# Redesigning a minibinder for CinA

The target was the molybdopterin binding motif protein CinA, or possibly one domain of it.

Target sequence: MPIIEQTLGKLLLEHKLTIGTVESATGGLTAARIISVPGASVYCMGGIIAYHNEIKMSLAGVNYATLLAYGAVSSQVAEQMATGGRKALGVDICLSDTGIAGPDGGTEDKPVGLYYIGLATPKGIWNRKFVFKGERNQTREAAVIASLEWVVEILSR

Starting minibinder: DDDGYTLVVVVLDENGKIVIVQKYDAKEWKKLKVDDDDDDDDSETYDLSFKGIDPDATYTIKMALPSAKGGPKGPTRVKVKNPQHVKVRRKK

Folding the sequences together gives this model.
Amino acid sequence: MPIIEQTLGKLLLEHKLTIGTVESATGGLTAARIISVPGASVYCMGGIIAYHNEIKMSLAGVNYATLLAYGAVSSQVAEQMATGGRKALGVDICLSDTGIAGPDGGTEDKPVGLYYIGLATPKGIWNRKFVFKGERNQTREAAVIASLEWVVEILSR
Amino acid sequence: DDDGYTLVVVVLDENGKIVIVQKYDAKEWKKLKVDDDDDDDDSETYDLSFKGIDPDATYTIKMALPSAKGGPKGPTRVKVKNPQHVKVRRKK
């Protein structure tokens, strides 16, 4: 089976689309996975590691009112990160993530392993919610794979 | 010291959507503080008013003074019915 980042790269080339990321809990792993494919500079413009809320606001355009209302780990923040990243990076497609990798940081309402993945394209803005099992880096890797699979799904329709 | 900070207040409807955002600079929000008889040094109470809301609905009010680092600083959450004029306590 082809690896997901190779499939993604092929589809982006075929559709003549560019991609970038705004990453929080994944810490740049999504962009790193995308660029592991030789020739990815044709379609991957880069990413922003928006690990602190200040960076989400200043570089990805996340609104303070949104952070106050919903917290950083929310569908609303994931969508704003993706929307702002699409504009800031000048890309067709922007993926984002915000989540609780653990082992600490969970609450009853927002458990460890909770991630929101955002997606912004010329057609719209969406989010997906996951609660991944595993240790800190396992959930971060799961979020990377889920992110790339989502774009492959969209582009394969 | 909070002299340079903006007070941000959001009002959420029952569906969790933001319906009002109010921002107050330091001159404005200091006038909204009320003297309470509570000896708790960890909080401040504000006299807030809102327009254009349904008097029969329930809303959630959140408020904070943003810092230069790390985003919202200790939001206060209060569910109120008919919050056209309310006293809201913010923990410092």

All structures and binding effects here are computed predictions, and none should be taken as a laboratory result.

Trial 1. Gly70His and Gly71His replaced two binder loop residues that grazed the target, the first at Asn53 and Glu54, the second at Asn53, Met57 and Tyr64. Predicted binding was essentially unchanged, so the starting design remained the baseline. Neither histidine found a steady partner, suggesting that the loop had room for them but no use for them.

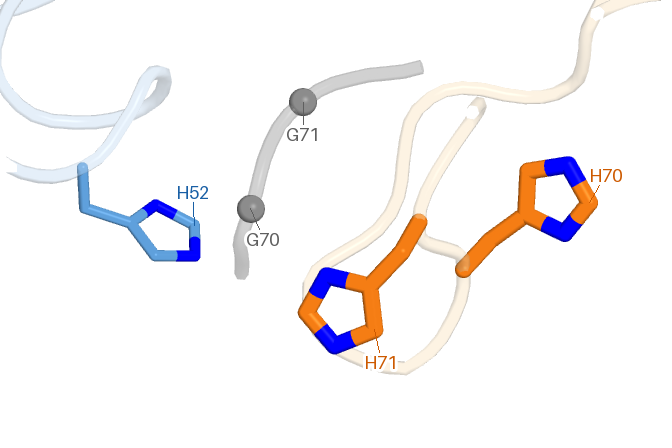
Gly70His and Gly71His near target His52, with the old binder overlaid on the new pose; close-ups show old side chains in gray, new ones in orange and target residues in blue. Here and below, any dashes link polar atoms that lie close in one sampled model; only those that persist from model to model count as bonds in the text.

Trial 2. Lys17Gln and Lys69Arg altered loop lysines that brushed target Tyr70 and Glu54, respectively. The predicted effect was neutral, and neither was kept. Both contacts stayed faint. Arginine can pair with glutamate, but it formed no steady salt bridge from this position.

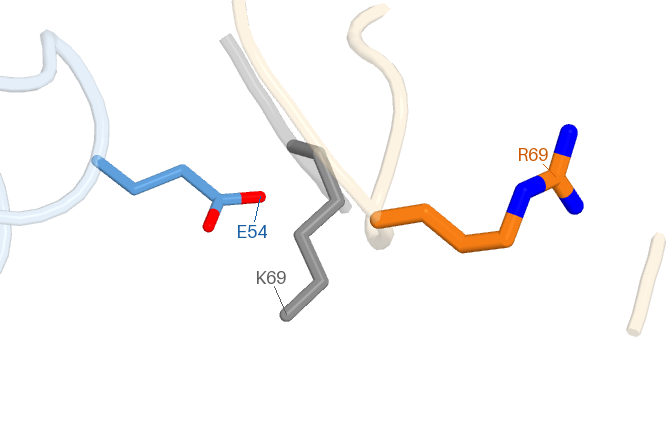
Lys69Arg beside target Glu54.

Trial 3. Trp29Arg, in the binder's helix, came with Thr76Val, in its fifth strand. Neither original residue had a lasting target contact. The pair was computed to make little difference and was set aside. The new side chains also stayed off the interface, which probably explains the indifference.

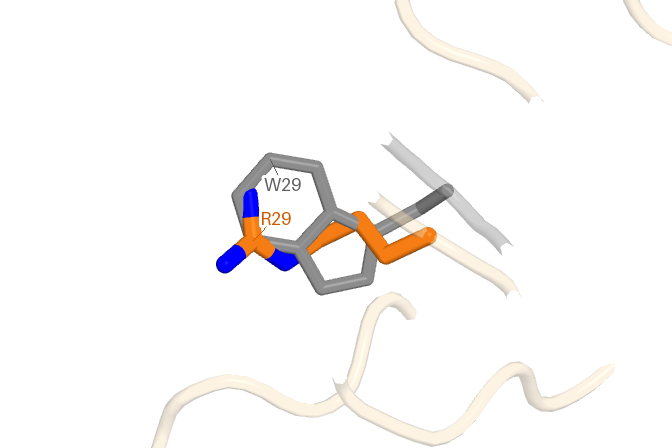
Trp29Arg, with no target residue close enough to show.

Trial 4. Val10Leu enlarged a first-strand residue resting on target Ala65, Leu68 and Ala69, while Pro66Phe changed a fourth-strand residue lying against target Tyr64. Together they were predicted to weaken binding severely and were dropped. No reliable bound arrangement emerged. Either larger side chain could have crowded a close fit against the target's helix.

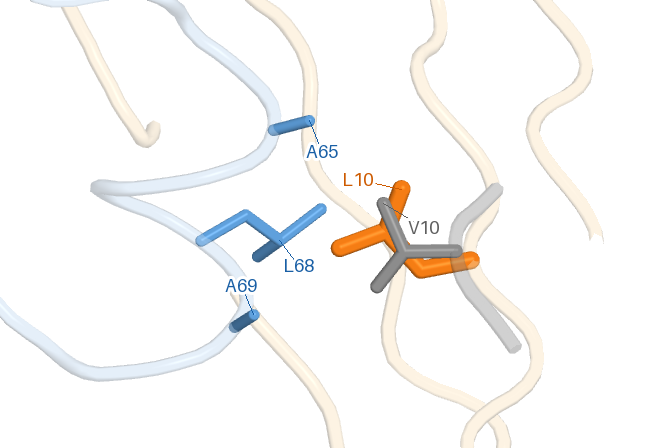
Val10Leu with target Ala65, Leu68 and Ala69.

Trial 5. Val8Ala shortened a first-strand side chain packed against target Tyr64 and Leu68. Its companion, Met63Ile, changed a fourth-strand residue that only skimmed Leu68. The predicted effect was strongly negative, and the baseline stood. The binder could not be placed with confidence. Losing valine's hydrophobic coverage is a plausible cause, although isoleucine might also have disturbed the fold.

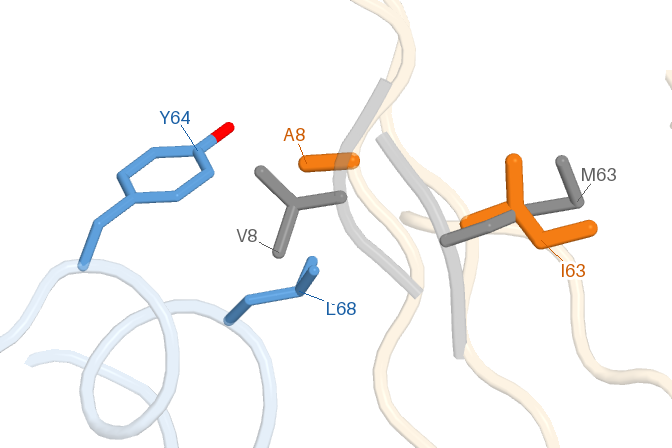
Val8Ala and Met63Ile with target Tyr64 and Leu68.

Trial 6. Gly16Ala and Ala68Tyr both fell in binder loops. Gly16 made a backbone hydrogen bond to target Tyr70, and Ala68 lightly touched target Glu54. Computed binding hardly moved, so neither was adopted. Alanine preserved the bond, as a backbone interaction allows, and the new tyrosine leaned on Glu54. That extra contact evidently added little.

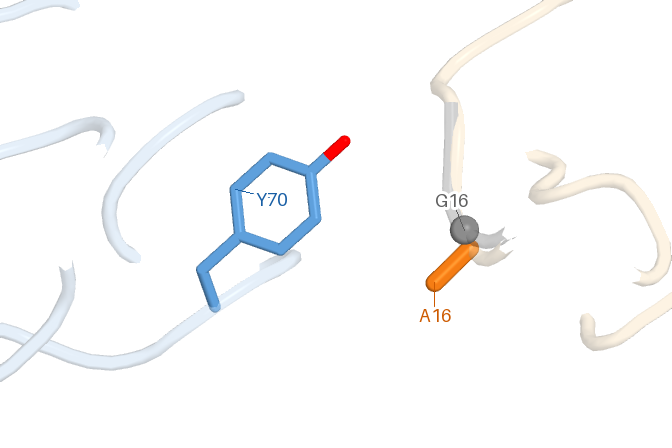
Gly16Ala beside target Tyr70.

Trial 7. Leu12Tyr replaced a first-strand residue touching target Ala69 and Tyr70, and Pro72Asp replaced a loop residue nestled against target Tyr64, Leu67 and Leu68. The combination was predicted to impair binding greatly and was discarded. Its position on the target became uncertain. Tyrosine may have been too bulky, or aspartate's charge poorly suited to those hydrophobic neighbors.

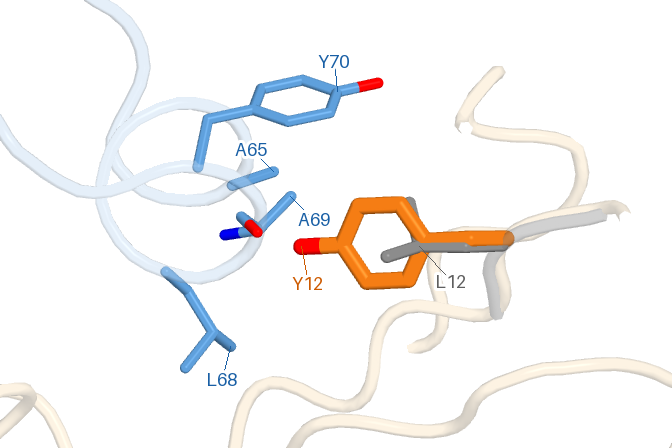
Leu12Tyr, with the variant overlaid on the earlier design's pose, near target Ala65, Leu68, Ala69 and Tyr70.

Trial 8. Gly70Phe and Pro72Asn changed the loop glycine near target Asn53 and Glu54 and the proline on Tyr64, Leu67 and Leu68. Predicted binding stayed about level, leaving the baseline in place. Asparagine made no stable contact, while phenylalanine settled against Tyr64. The ring may have compensated for the proline, or the proline's contacts may have been dispensable.

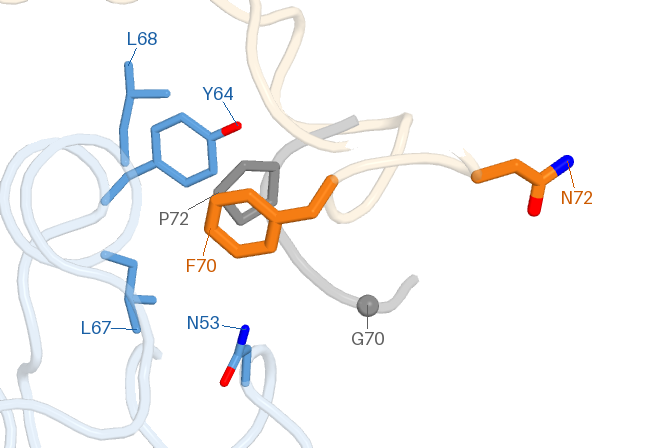
Gly70Phe and Pro72Asn, with the old binder overlaid on the new pose, near target Asn53, Tyr64, Leu67 and Leu68.

Trial 9. Ile18Leu altered a loop residue that lay against target Ala69 and Tyr70 and hydrogen-bonded to Tyr70 through its backbone. Pro75Lys removed a fifth-strand proline resting on target Leu68. This pair was predicted to improve binding and became the baseline. Leucine retained all those interactions, lysine merely grazed target Tyr64, and binder Gly16 lost its hydrogen bond. Leucine's shape may have fitted better, but the contacts do not explain the gain.

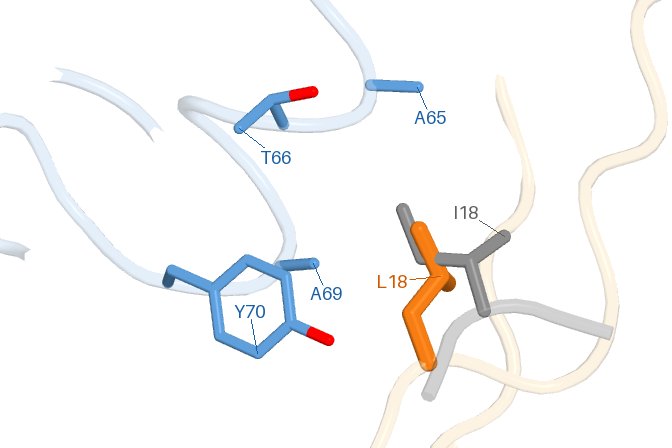
Ile18Leu with target Ala65, Thr66, Ala69 and Tyr70.

Trial 10. Lys17Met changed the loop lysine at the edge of target Tyr70, and Ala64Val enlarged a fourth-strand residue tucked against target Tyr64 and Leu68. The result was computed to be highly unfavorable and was not kept. Methionine's contact remained faint and valine kept alanine's partners, but binder Pro72 came away from Tyr64. Valine may have acted as a wedge in a tight space, though it was not tested alone.

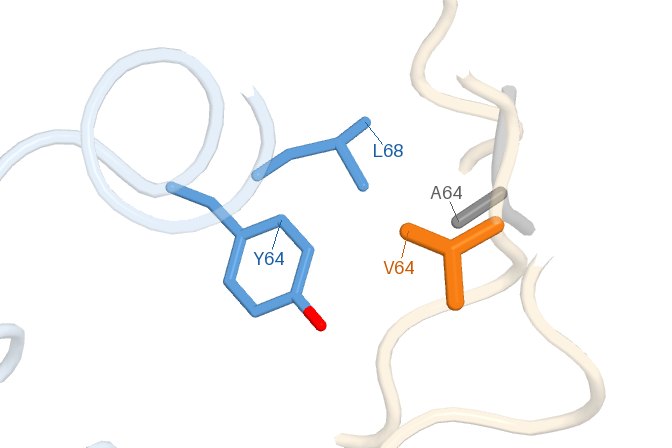
Ala64Val against target Tyr64 and Leu68.

Trial 11. Lys30Arg, in the helix, accompanied Gly71Arg, in the loop. Neither position touched the target steadily in the baseline. The two were predicted to strengthen binding and were carried forward. Arg30 stayed clear of the target, while Arg71 lay along target Glu54 and formed a salt bridge with it, and binder Pro72 left Tyr64. The charge pairing is the likeliest explanation, since arginine has a reach and a dependable positive charge that histidine lacked here.

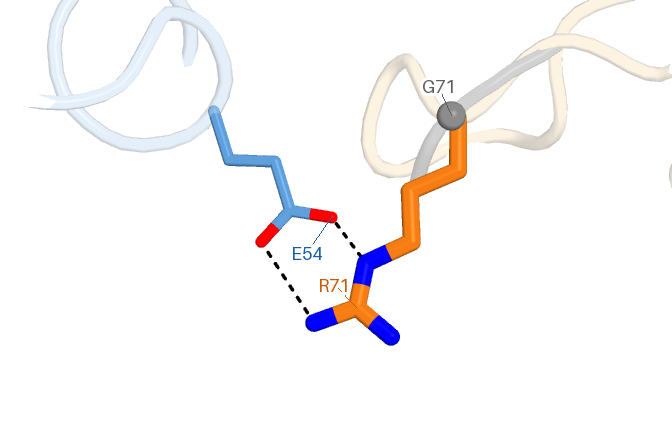
Gly71Arg beside target Glu54.

Trial 12. Ser49Thr and Arg89Leu changed residues in the third and sixth strands, both without steady target contacts. The predicted effect was negative, so the baseline held. Neither new residue engaged the target, and the interface offers no explanation for the decline.

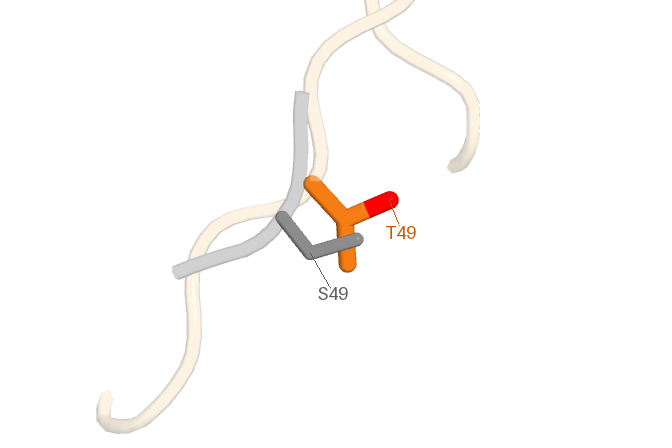
Ser49Thr, with no target residue within viewing range.

Trial 13. Leu12Ile reshaped a residue now resting on target Ala69, while Ala64Gly removed the methyl group facing target Tyr64 and Leu68. The pair was predicted to weaken binding and was passed over. Isoleucine kept its contact and binder Pro72 returned to Tyr64, but glycine scarcely reached either of alanine's partners. It may have left a gap or loosened the strand.

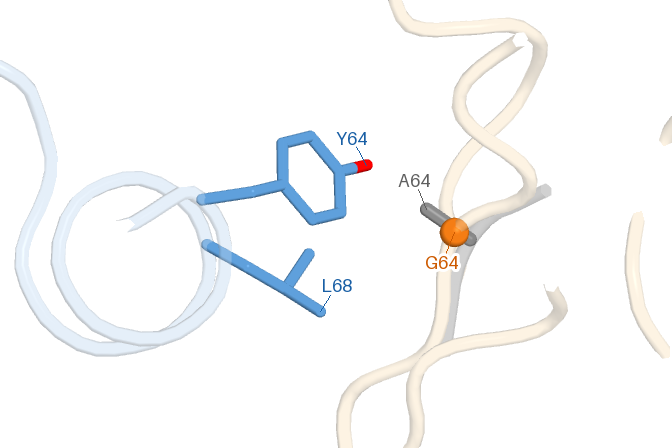
Ala64Gly with target Tyr64 and Leu68.

Trial 14. Lys23Glu reversed a charge in the second strand, and Arg90Leu removed one in the sixth. Neither old side chain had a persistent target partner. The change was computed to be favorable and became the new baseline. Glu23 just brushed target Ala65, and Leu90 stayed away. Such scant contact does not account for the gain, though the reduced positive charge might have mattered.

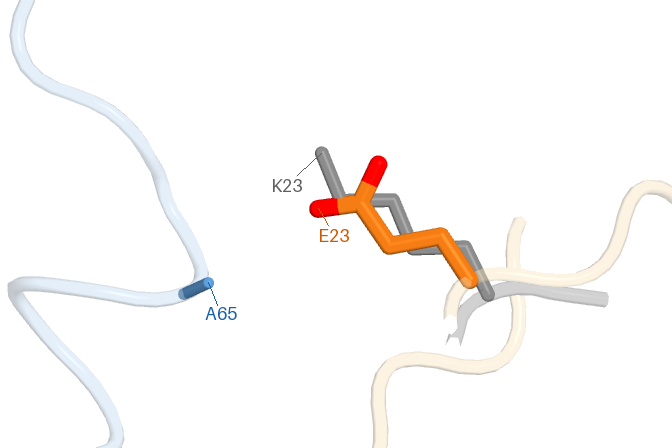
Lys23Glu near target Ala65.

Trial 15. Ala64Glu placed a charge at the position facing target Tyr64 and Leu68, and Arg71Trp replaced the salt-bridge partner of target Glu54. These replacements were predicted to impair binding sharply and were not retained. Glu64 kept both contacts and added a hydrogen bond to Tyr64, whereas tryptophan found no steady partner. The lost salt bridge and a large, charged group in a snug hydrophobic site could both have contributed.

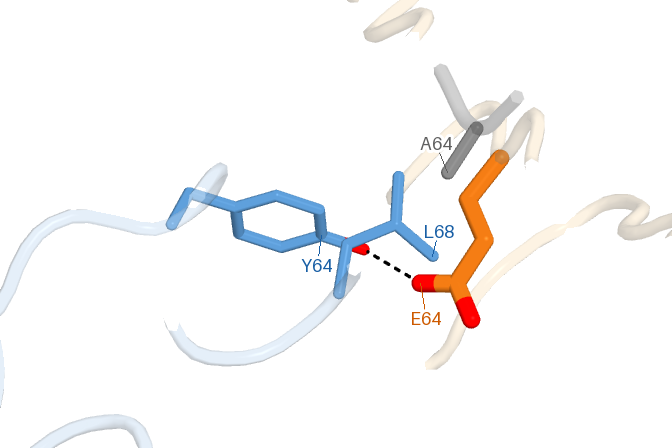
Ala64Glu against target Tyr64 and Leu68.

The best design came from trial 14 and carried Ile18Leu, Lys23Glu, Lys30Arg, Gly71Arg, Pro75Lys and Arg90Leu. It was predicted to bind far better than the starting design, with a confidently modelled interface.

Final minibinder: DDDGYTLVVVVLDENGKLVIVQEYDAKEWRKLKVDDDDDDDDSETYDLSFKGIDPDATYTIKMALPSAKGRPKGKTRVKVKNPQHVKVRLKK

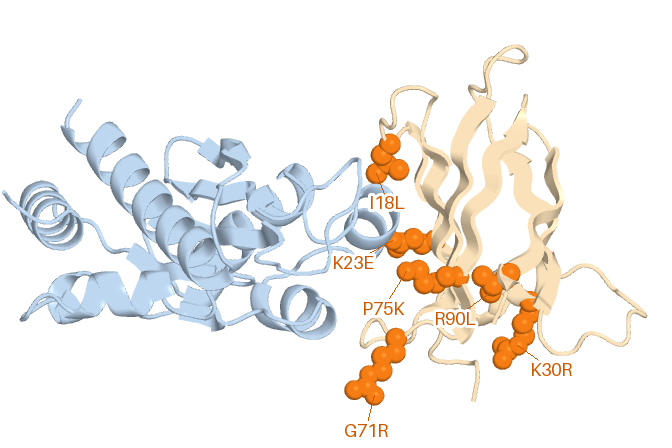
The final complex, with the target in pale blue, the binder in pale orange and side chains that differ from the start as orange spheres.

The predictions favor a binder that lays compact hydrophobic side chains across the target's helical Tyr64, Ala65, Leu68 and Ala69. Binder Val8, Val10, Val21, Ala64 and Pro66 supplied that surface. Leu18 extended it to target Tyr70 and added a backbone hydrogen bond, while Lys62 hydrogen-bonded to the backbone of target Leu68 and Ala69. At the edge, the predictions favor a long, positively charged side chain at binder position 71 to pair with target Glu54.

They argue against resizing the central residues. Alanine looked best suited to binder position 64, since variants with glycine, valine or glutamate all had weaker predicted binding. So did those that shrank Val8, enlarged Val10 and Pro66, or put tyrosine at position 12 and aspartate at 72. Because every trial paired two replacements, these preferences remain inferences about the individual positions.